# Mutating a nanobody against FliS

The target is the flagellar secretion chaperone FliS from Gammaproteobacteria.

Target sequence: MDSYTGVTDASPHQLVQMLLEGALKKIAIVKGLMLRKEIAKKGEVMGQALAIIAGLRSSLDFSAGGDLAVNLDNIYEYVERRLLKANLENNVELLDESTRLINEIKAGWEAIPEESRSRPSEDISVAS

Starting nanobody, numbered sequentially along the chain like the target: EVQLVESGGGLVQAGGSLRLSCVASGITISDRVMAWYRQPPGNERDWVATIARLLTYYADSVKGRFTVSRDNAKNTLYLQMNSLEPEDTATYYCWDKKSKIWGQGTLVTVSS

A model of the two together, with the target as the first chain:
Amino acid sequence: MDSYTGVTDASPHQLVQMLLEGALKKIAIVKGLMLRKEIAKKGEVMGQALAIIAGLRSSLDFSAGGDLAVNLDNIYEYVERRLLKANLENNVELLDESTRLINEIKAGWEAIPEESRSRPSEDISVAS
Amino acid sequence: EVQLVESGGGLVQAGGSLRLSCVASGITISDRVMAWYRQPPGNERDWVATIARLLTYYADSVKGRFTVSRDNAKNTLYLQMNSLEPEDTATYYCWDKKSKIWGQGTLVTVSS
Repeated sequence: MDSYTGVTDASPHQLVQMLLEGALKKIAIVKGLMLRKEIAKKGEVMGQALAIIAGLRSSLDFSAGGDLAVNLDNIYEYVERRLLKANLENNVELLDESTRLINEIKAGWEAIPEESRSRPSEDISVAS
Repeated sequence: EVQLVESGGGLVQAGGSLRLSCVASGITISDRVMAWYRQPPGNERDWVATIARLLTYYADSVKGRFTVSRDNAKNTLYLQMNSLEPEDTATYYCWDKKSKIWGQGTLVTVSS
């Protein structure tokens, strides 16, 4: 199991943090494998990255989260599309784009207190 | 050296509105993760809102009433506070995640 194995006692905020970090790690590995043309391993690790993004999407609480949950889901869905295209085309620029987007989500997530972050469905809007 | 200077605090009646400003120098705020905190009299500093490049986050207690924003041309972070309640009485601080620098604060007093 990936980066969150052994963290079943972690708070909801810690789980999201670990999934974001895990996705970044897997995308970095995919990039390296793609550049070395290790196609079978690349596909395998890409599958792992996509599973993490799906986990992040499934964790969203649309009933409590309102616009925040919708906006996060839109960003995650876009990331999934870009990762799939990157995998098909062996396009590292799309991996870099995905990395930047995930890092922006992670940076904002880290900047709220852990107690408040146990309520991830707060009013979030896309900021410029 | 990074400096953050808050202003716009004052006395307002319950139900009223105020707009706080945080003017930054030594950094360009446009892509930075920044936040508003508040410290009620005799209490710990509480998180209010965070602004990042793509998303904004709000504490439950201010959700729907407060809006964080920024004006990149003026290098200024704002907190628009509507429907103010007496429990919003606090000194409000802005904070920059990267530098970990706090402003000096601006006092907001909400009377019933």

All structures and binding outcomes here are computed predictions, not measurements.

## L55->R + Y57->H

The starting design is the first baseline. In its CDR2 loop, L55 rests on target N71, L72 and I75, and Y57 on target G108 and I112. Is predicted binding worse or better with L55->R + Y57->H?

Prediction: Much worse. The mutant cannot be placed reliably on FliS. A charge and a smaller, more polar ring probably suit this largely nonpolar surface poorly, though either could be responsible.

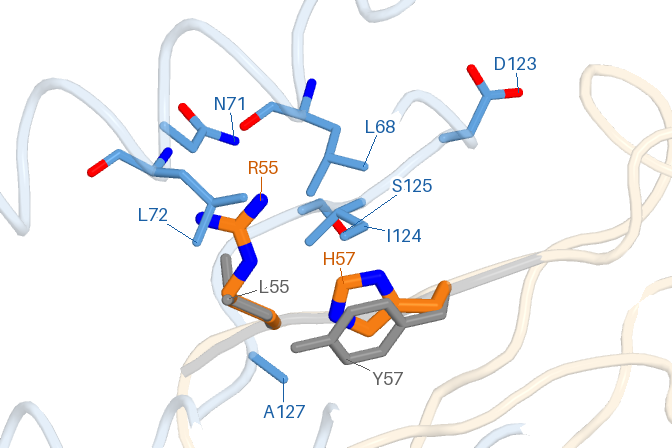
L55->R + Y57->H overlaid on the baseline pose, with old side chains gray, new ones orange and target residues, including L68, N71 and L72, blue. Throughout, dashed lines are the polar contacts of just the one model drawn; some don't hold up in repeat predictions, and the text doesn't count them.

## L54->T + K97->F

Binder L54 touches target E104, while K97 in CDR3 lies against target E110 and A111, forming a salt bridge with E110. Judge the L54->T + K97->F mutant: does predicted binding drop?

Prediction: Yes, it drops steeply, leaving no dependable pose. Threonine offers less nonpolar surface than leucine, and phenylalanine cannot pair with a charge. Either loss may matter.

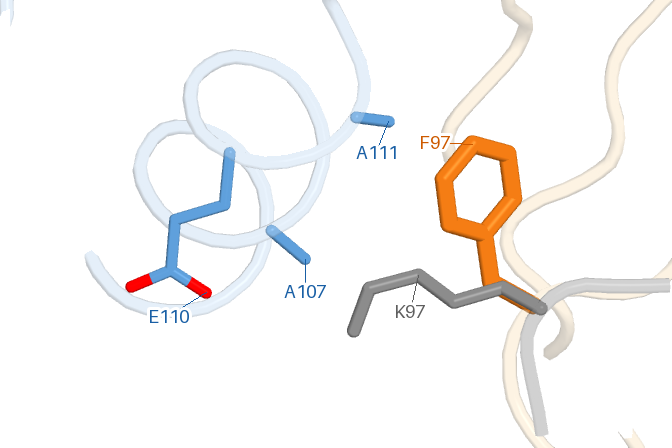
K97->F beside target A107, E110 and A111.

## L54->W + K97->R

The same binder residues, facing target E104 and E110 respectively, now become larger. Is L54->W + K97->R expected to make the binder stickier?

Prediction: No, far less sticky. No clear binding arrangement emerges even though the positive charge is kept. The bulky tryptophan may not fit, or arginine may be a poor substitute in shape.

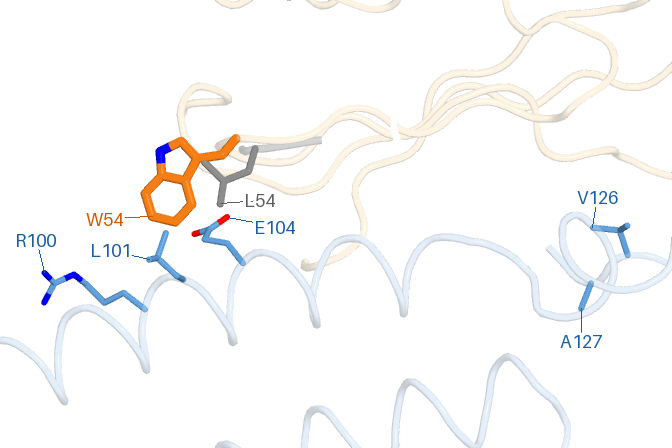
L54->W with target R100, L101 and E104.

## V33->E + L54->F

V33 in the binder's CDR1 sits on target A107 and G108, and binder L54 meets target E104. Does V33->E + L54->F improve predicted binding?

Prediction: No, it binds much worse, and its position is uncertain. Alanine and glycine offer no countercharge for a glutamate, which is one plausible cause. The ring at 54 could also crowd the interface.

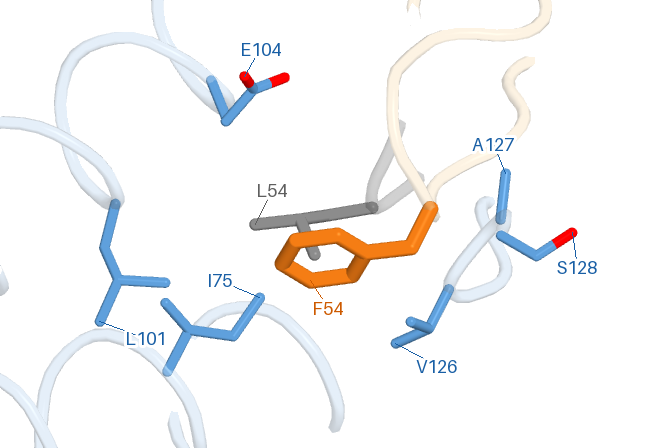
L54->F overlaid on the baseline pose, near target I75, L101 and E104.

## T50->A + L55->M

Binder T50 hydrogen-bonds to the backbone of target A111, and binder L55 covers target N71, L72 and I75. Is modelled binding worse or better with T50->A + L55->M?

Prediction: Far worse, with no trustworthy pose. Alanine lacks the hydroxyl and some of the volume of threonine, while flexible methionine may fill the space less snugly than branched leucine.

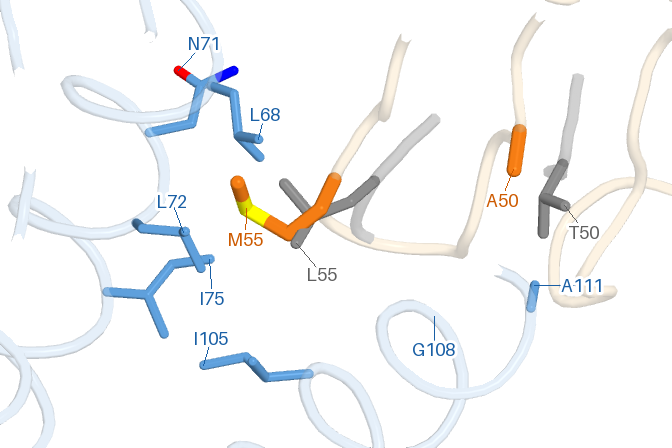
T50->A + L55->M among target N71, L72, I75 and A111.

## R53->Y + Y58->D

In the binder's CDR2, R53 leans on target E104, whereas Y58 makes no lasting contact. Judge the R53->Y + Y58->D mutant: does computed binding drop?

Prediction: Yes, it drops. Y53 still meets target E104, but the binder shifts, its L54 leaving E104 and its W102 reaching target I124. Both mutations make the binder more negative, which may be unwelcome near a glutamate.

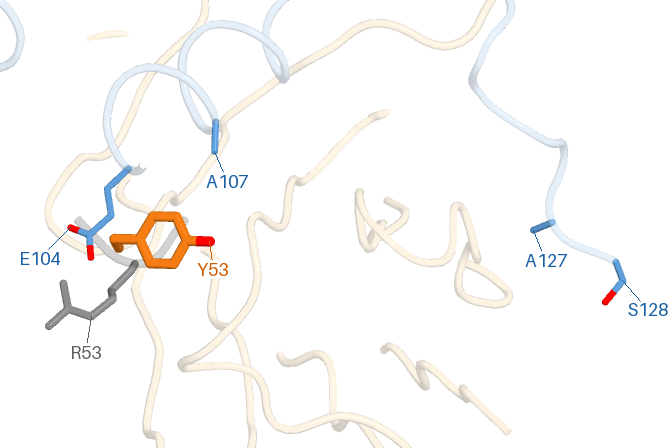
R53->Y near target E104 and A107.

## R53->S + T56->Y

Binder R53 lies against target E104, and binder T56 has no regular partner. Is R53->S + T56->Y predicted to make the binder stickier?

Prediction: No, less sticky, and the pose is too uncertain to read contacts from. Serine lacks the reach and charge that probably suit target E104, although the added bulk at 56 may contribute.

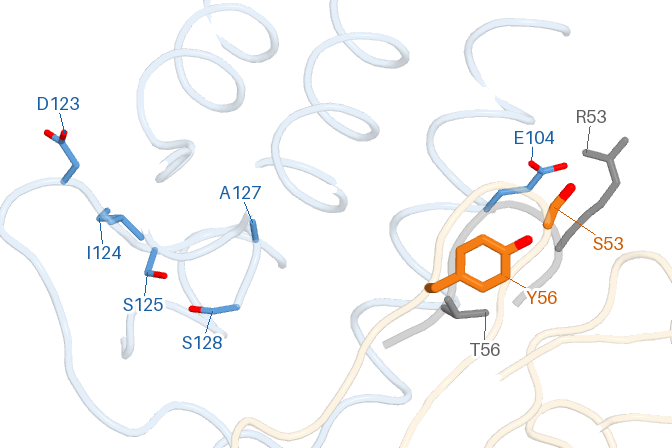
R53->S + T56->Y with target E104, D123, I124 and S125.

## L55->A + Y58->W

Binder L55 nestles against target N71, L72 and I75, while binder Y58 has no stable hold on FliS. Does L55->A + Y58->W improve modelled binding?

Prediction: No, it binds worse. A55 only grazes target L68 and N71, and W58 brushes target S125. The binder moves, and its L54 gains a backbone hydrogen bond with target N71. These contacts apparently cannot replace the leucine's packing.

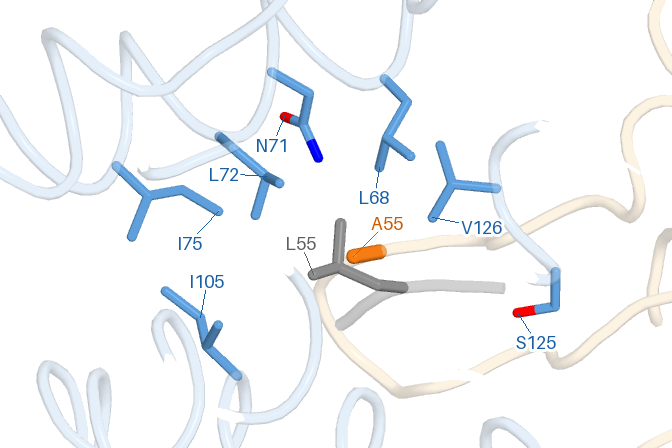
L55->A facing target L68, N71, L72 and I75.

## A52->S + T56->Q

Binder A52 lightly touches target G108, and binder T56 makes no consistent contact. Is predicted binding worse or better with A52->S + T56->Q?

Prediction: Better, and this mutant replaces the starting design as the baseline. S52 has no steady partner and Q56 merely skims target L68, so their contacts do not explain the gain. The pose shifts, perhaps seating the rest of CDR2 more favorably.

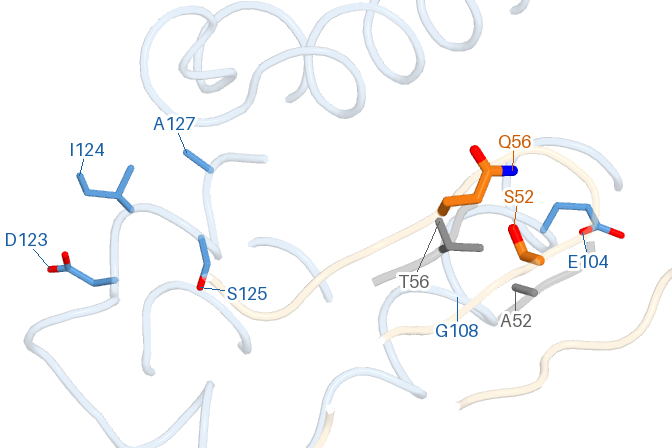
A52->S + T56->Q with target E104, G108 and I124.

## K98->E + S99->T

Neither K98 nor S99, both in the binder's CDR3, stays in contact with FliS. Judge the K98->E + S99->T mutant: does predicted binding drop?

Prediction: No, it holds about steady, and the baseline is kept. The new residues do not engage the target either, which probably explains why even a charge reversal is tolerated.

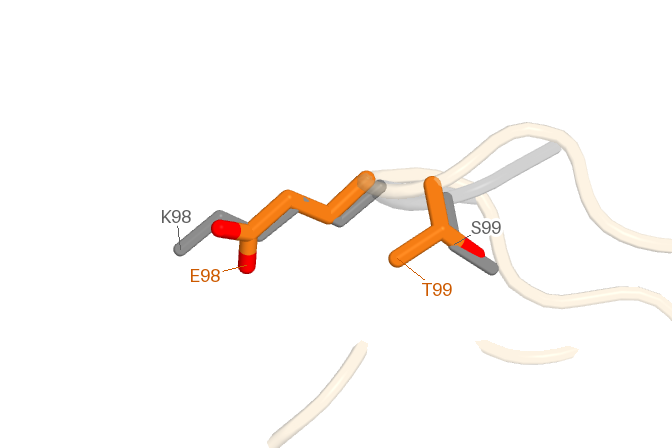
K98->E + S99->T, with no target residue near enough to draw.

## R53->A + L55->M

In this baseline, R53 packs against target E104 and forms a salt bridge with it, while L55 touches target L68, N71, L72 and I75. Is R53->A + L55->M expected to make the binder stickier?

Prediction: No, much less sticky, with no reliable placement. Alanine cannot keep the salt bridge. Methionine at 55 again accompanies a large loss, which casts suspicion on it, but it is not tested alone.

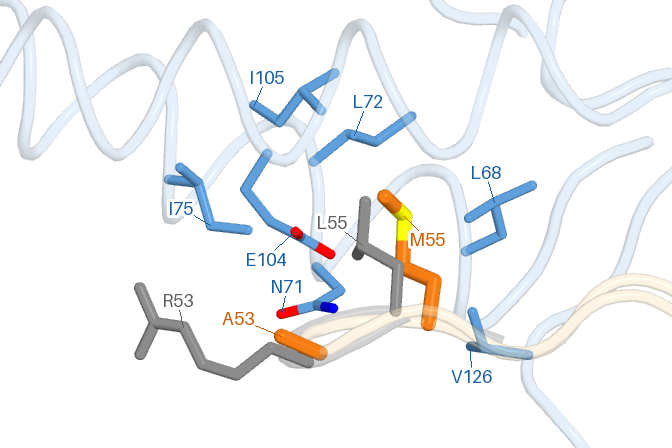
R53->A + L55->M among target L68, L72, I75 and E104.

## R53->L + K97->H

Binder R53 and K97 form salt bridges with target E104 and E110 respectively, and K97 also touches target A111. Does R53->L + K97->H improve computed binding?

Prediction: No, it binds far worse. L53 still rests on target E104 and makes a backbone hydrogen bond with it, while H97 keeps only target A111. Losing the charge pairs together is a likely cause, though their shares are unknown.

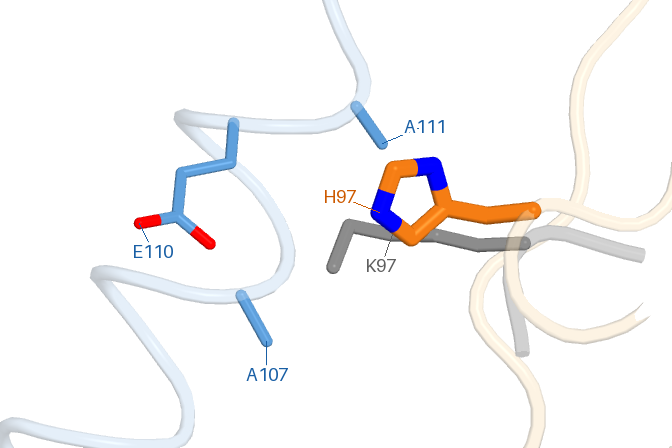
K97->H beside target A107, E110 and A111.

## V33->I + T50->L

Binder V33 sits on target A107 and G108, and binder T50 now only brushes target G108 and A111. Is predicted binding worse or better with V33->I + T50->L?

Prediction: Better, and both mutations join the baseline. I33 packs against target A107, and L50 against target A111. Small side chains on this target helix plausibly leave room for larger nonpolar partners. Binder K97 loses its packing and salt bridge with target E110, so that pairing appears dispensable here.

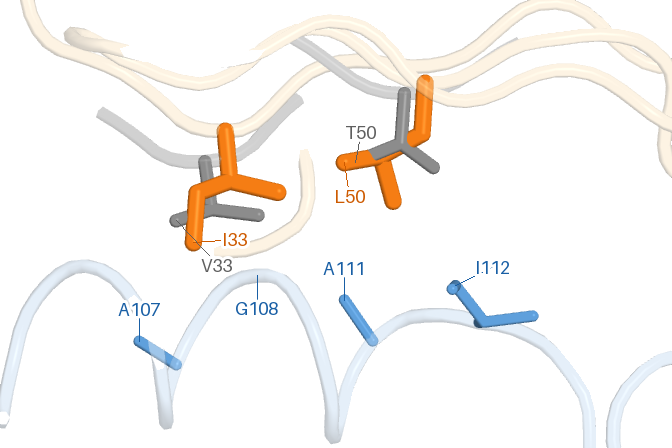
V33->I + T50->L facing target A107, G108, A111 and I112.

## L54->H + K97->Y

Binder L54 now contacts target I75 and E104, and binder K97 rests on target A111. Judge the L54->H + K97->Y mutant: does modelled binding drop?

Prediction: Yes, it drops sharply, and no convincing pose remains. With the salt bridge to target E110 already absent, the likelier problem is that rigid, partly polar rings fit poorly at one or both positions.

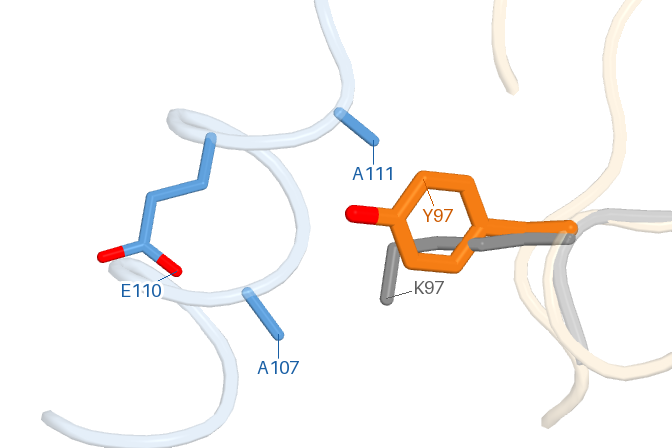
K97->Y overlaid on the baseline pose, near target A107, E110 and A111.

## I33->S + Y57->W

Binder I33 touches target A107, while binder Y57 lies among target L68, G108, W109 and I112. Is I33->S + Y57->W predicted to make the binder stickier?

Prediction: No, far less sticky, and the complex is poorly defined. Serine gives up nonpolar surface, and tryptophan may be too large for the tyrosine's space. The effects cannot be separated.

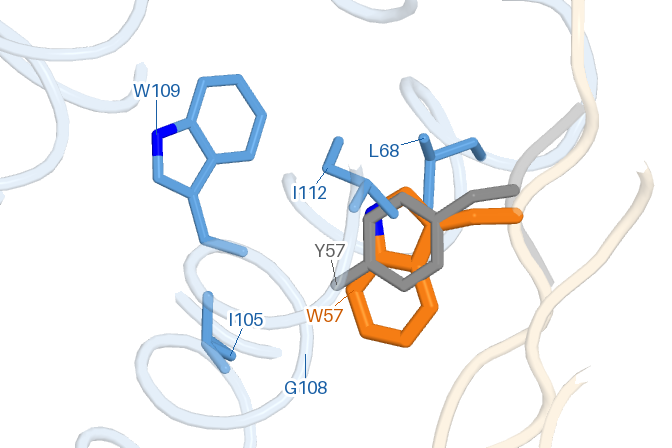
Y57->W among target L68, G108, W109 and I112.

## Y57->F + S99->T

Binder Y57 contacts target L68, G108, W109 and I112, and binder S99 has no lasting partner. Does Y57->F + S99->T improve predicted binding?

Prediction: Yes, binding goes up, and this becomes the baseline. F57 keeps the same neighbors, while binder L55 trades target N71 for I105. Dropping the hydroxyl probably suits this nonpolar site. T99 makes no steady contact and was part of an earlier neutral mutant, which points toward F57 without isolating it.

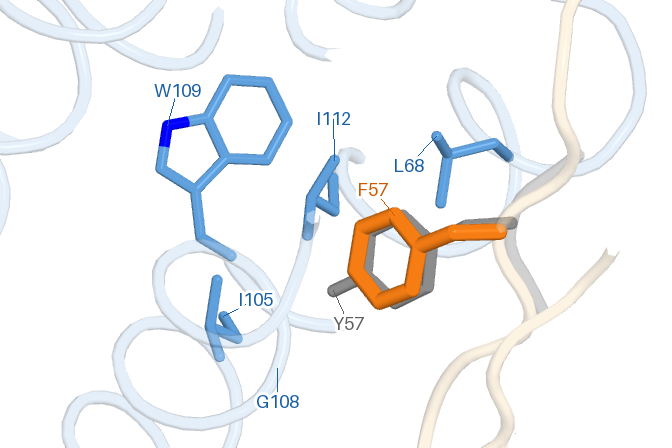
Y57->F among target L68, G108, W109 and I112.

## I33->V + L50->I

Binder I33 now spans target A107 and A111, and binder L50 also rests on A111. Is computed binding worse or better with I33->V + L50->I?

Prediction: Worse. V33 reaches only target A107, while I50 meets target A111 and I112. Binder W47 gains a hydrogen bond to target S116, and binder L55 regains target N71. Binder K97 leaves target A111 for a hydrogen bond to the backbone of target A107. Thinner coverage of A111 may outweigh these additions.

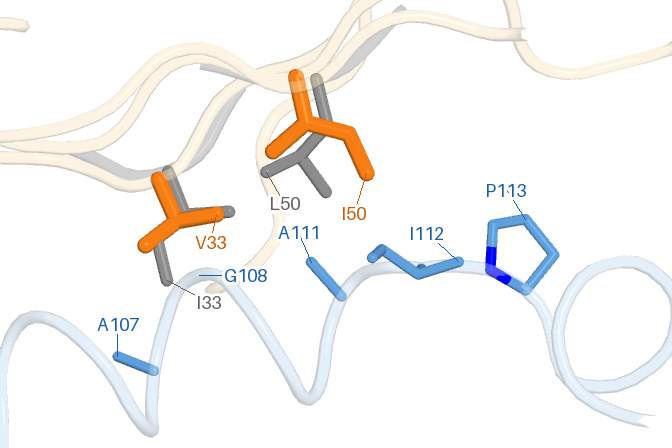
I33->V + L50->I with target A107, A111 and I112.

## I33->F + L50->G

Binder I33 and L50 share target A111, with I33 also covering target A107. Judge the I33->F + L50->G mutant: does predicted binding drop?

Prediction: Yes, it drops heavily, with no credible pose. Glycine probably leaves a gap at 50, and a rigid ring at 33 may crowd the target helix instead of filling that gap.

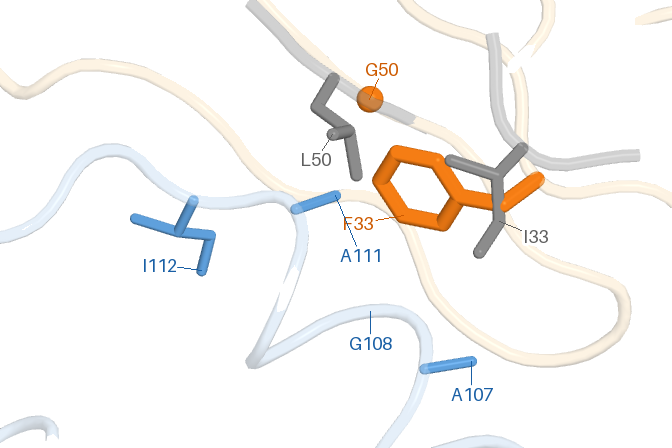
I33->F + L50->G facing target A107, G108, A111 and I112.

## L50->A + L55->A

Binder L50 lies on target A111, and binder L55 sits among target L68, L72, I75 and I105. Is L50->A + L55->A expected to make the binder stickier?

Prediction: No, much less sticky, so the baseline stands. The mutant has no well-defined position on FliS, probably because methyl groups are too short to reach the surfaces that the leucines cover.

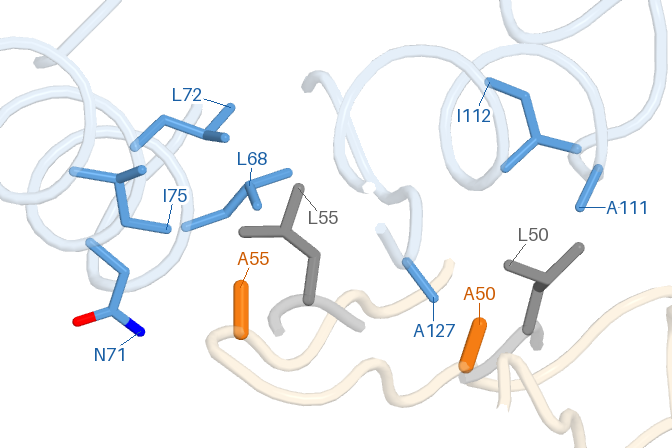
L50->A + L55->A with target L68, L72, I75 and A111.

## V33->I + T50->L + A52->S + T56->Q + Y57->F + S99->T

The best design carries these mutations. It is predicted to bind far better than the starting nanobody, and its interface is modelled with confidence.

Final sequence: EVQLVESGGGLVQAGGSLRLSCVASGITISDRIMAWYRQPPGNERDWVALISRLLQFYADSVKGRFTVSRDNAKNTLYLQMNSLEPEDTATYYCWDKKTKIWGQGTLVTVSS

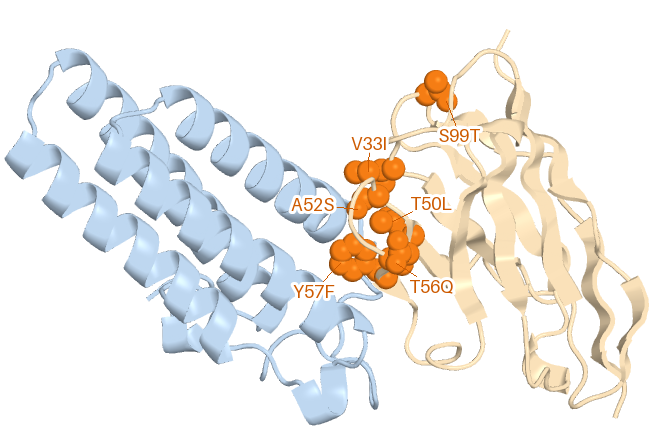
The whole final complex, with FliS pale blue, the binder pale orange and side chains that differ from the start as orange spheres.

The predictions favor a closely fitted nonpolar face against the FliS helices. At its center, binder L55 meets target L68, L72, I75 and I105, and the ring of binder F57 meets target L68, G108, W109 and I112. Medium-sized aliphatic side chains, I33 and L50, cover target A107 and A111. The binder's framework extends this face, with Y37 on target P113 and W47 on target I112, P113 and S116, though neither position is varied.

Around that center, the predictions favor a positive R53 paired with target E104, L54 against target I75 and E104, and the long, flexible K97 over target A111. Binder S52 and Q56 are favored as a pair despite making little contact, while positions 98 and 99 tolerate the changes tried.

Because the mutations come in pairs, advice on single positions is an inference. With that limit, the predictions favor keeping leucine at 54 and 55, and avoiding polar or aromatic residues at 33, very small ones at 50, loss of charge at 53, histidine or tryptophan at 57, and rings at 97.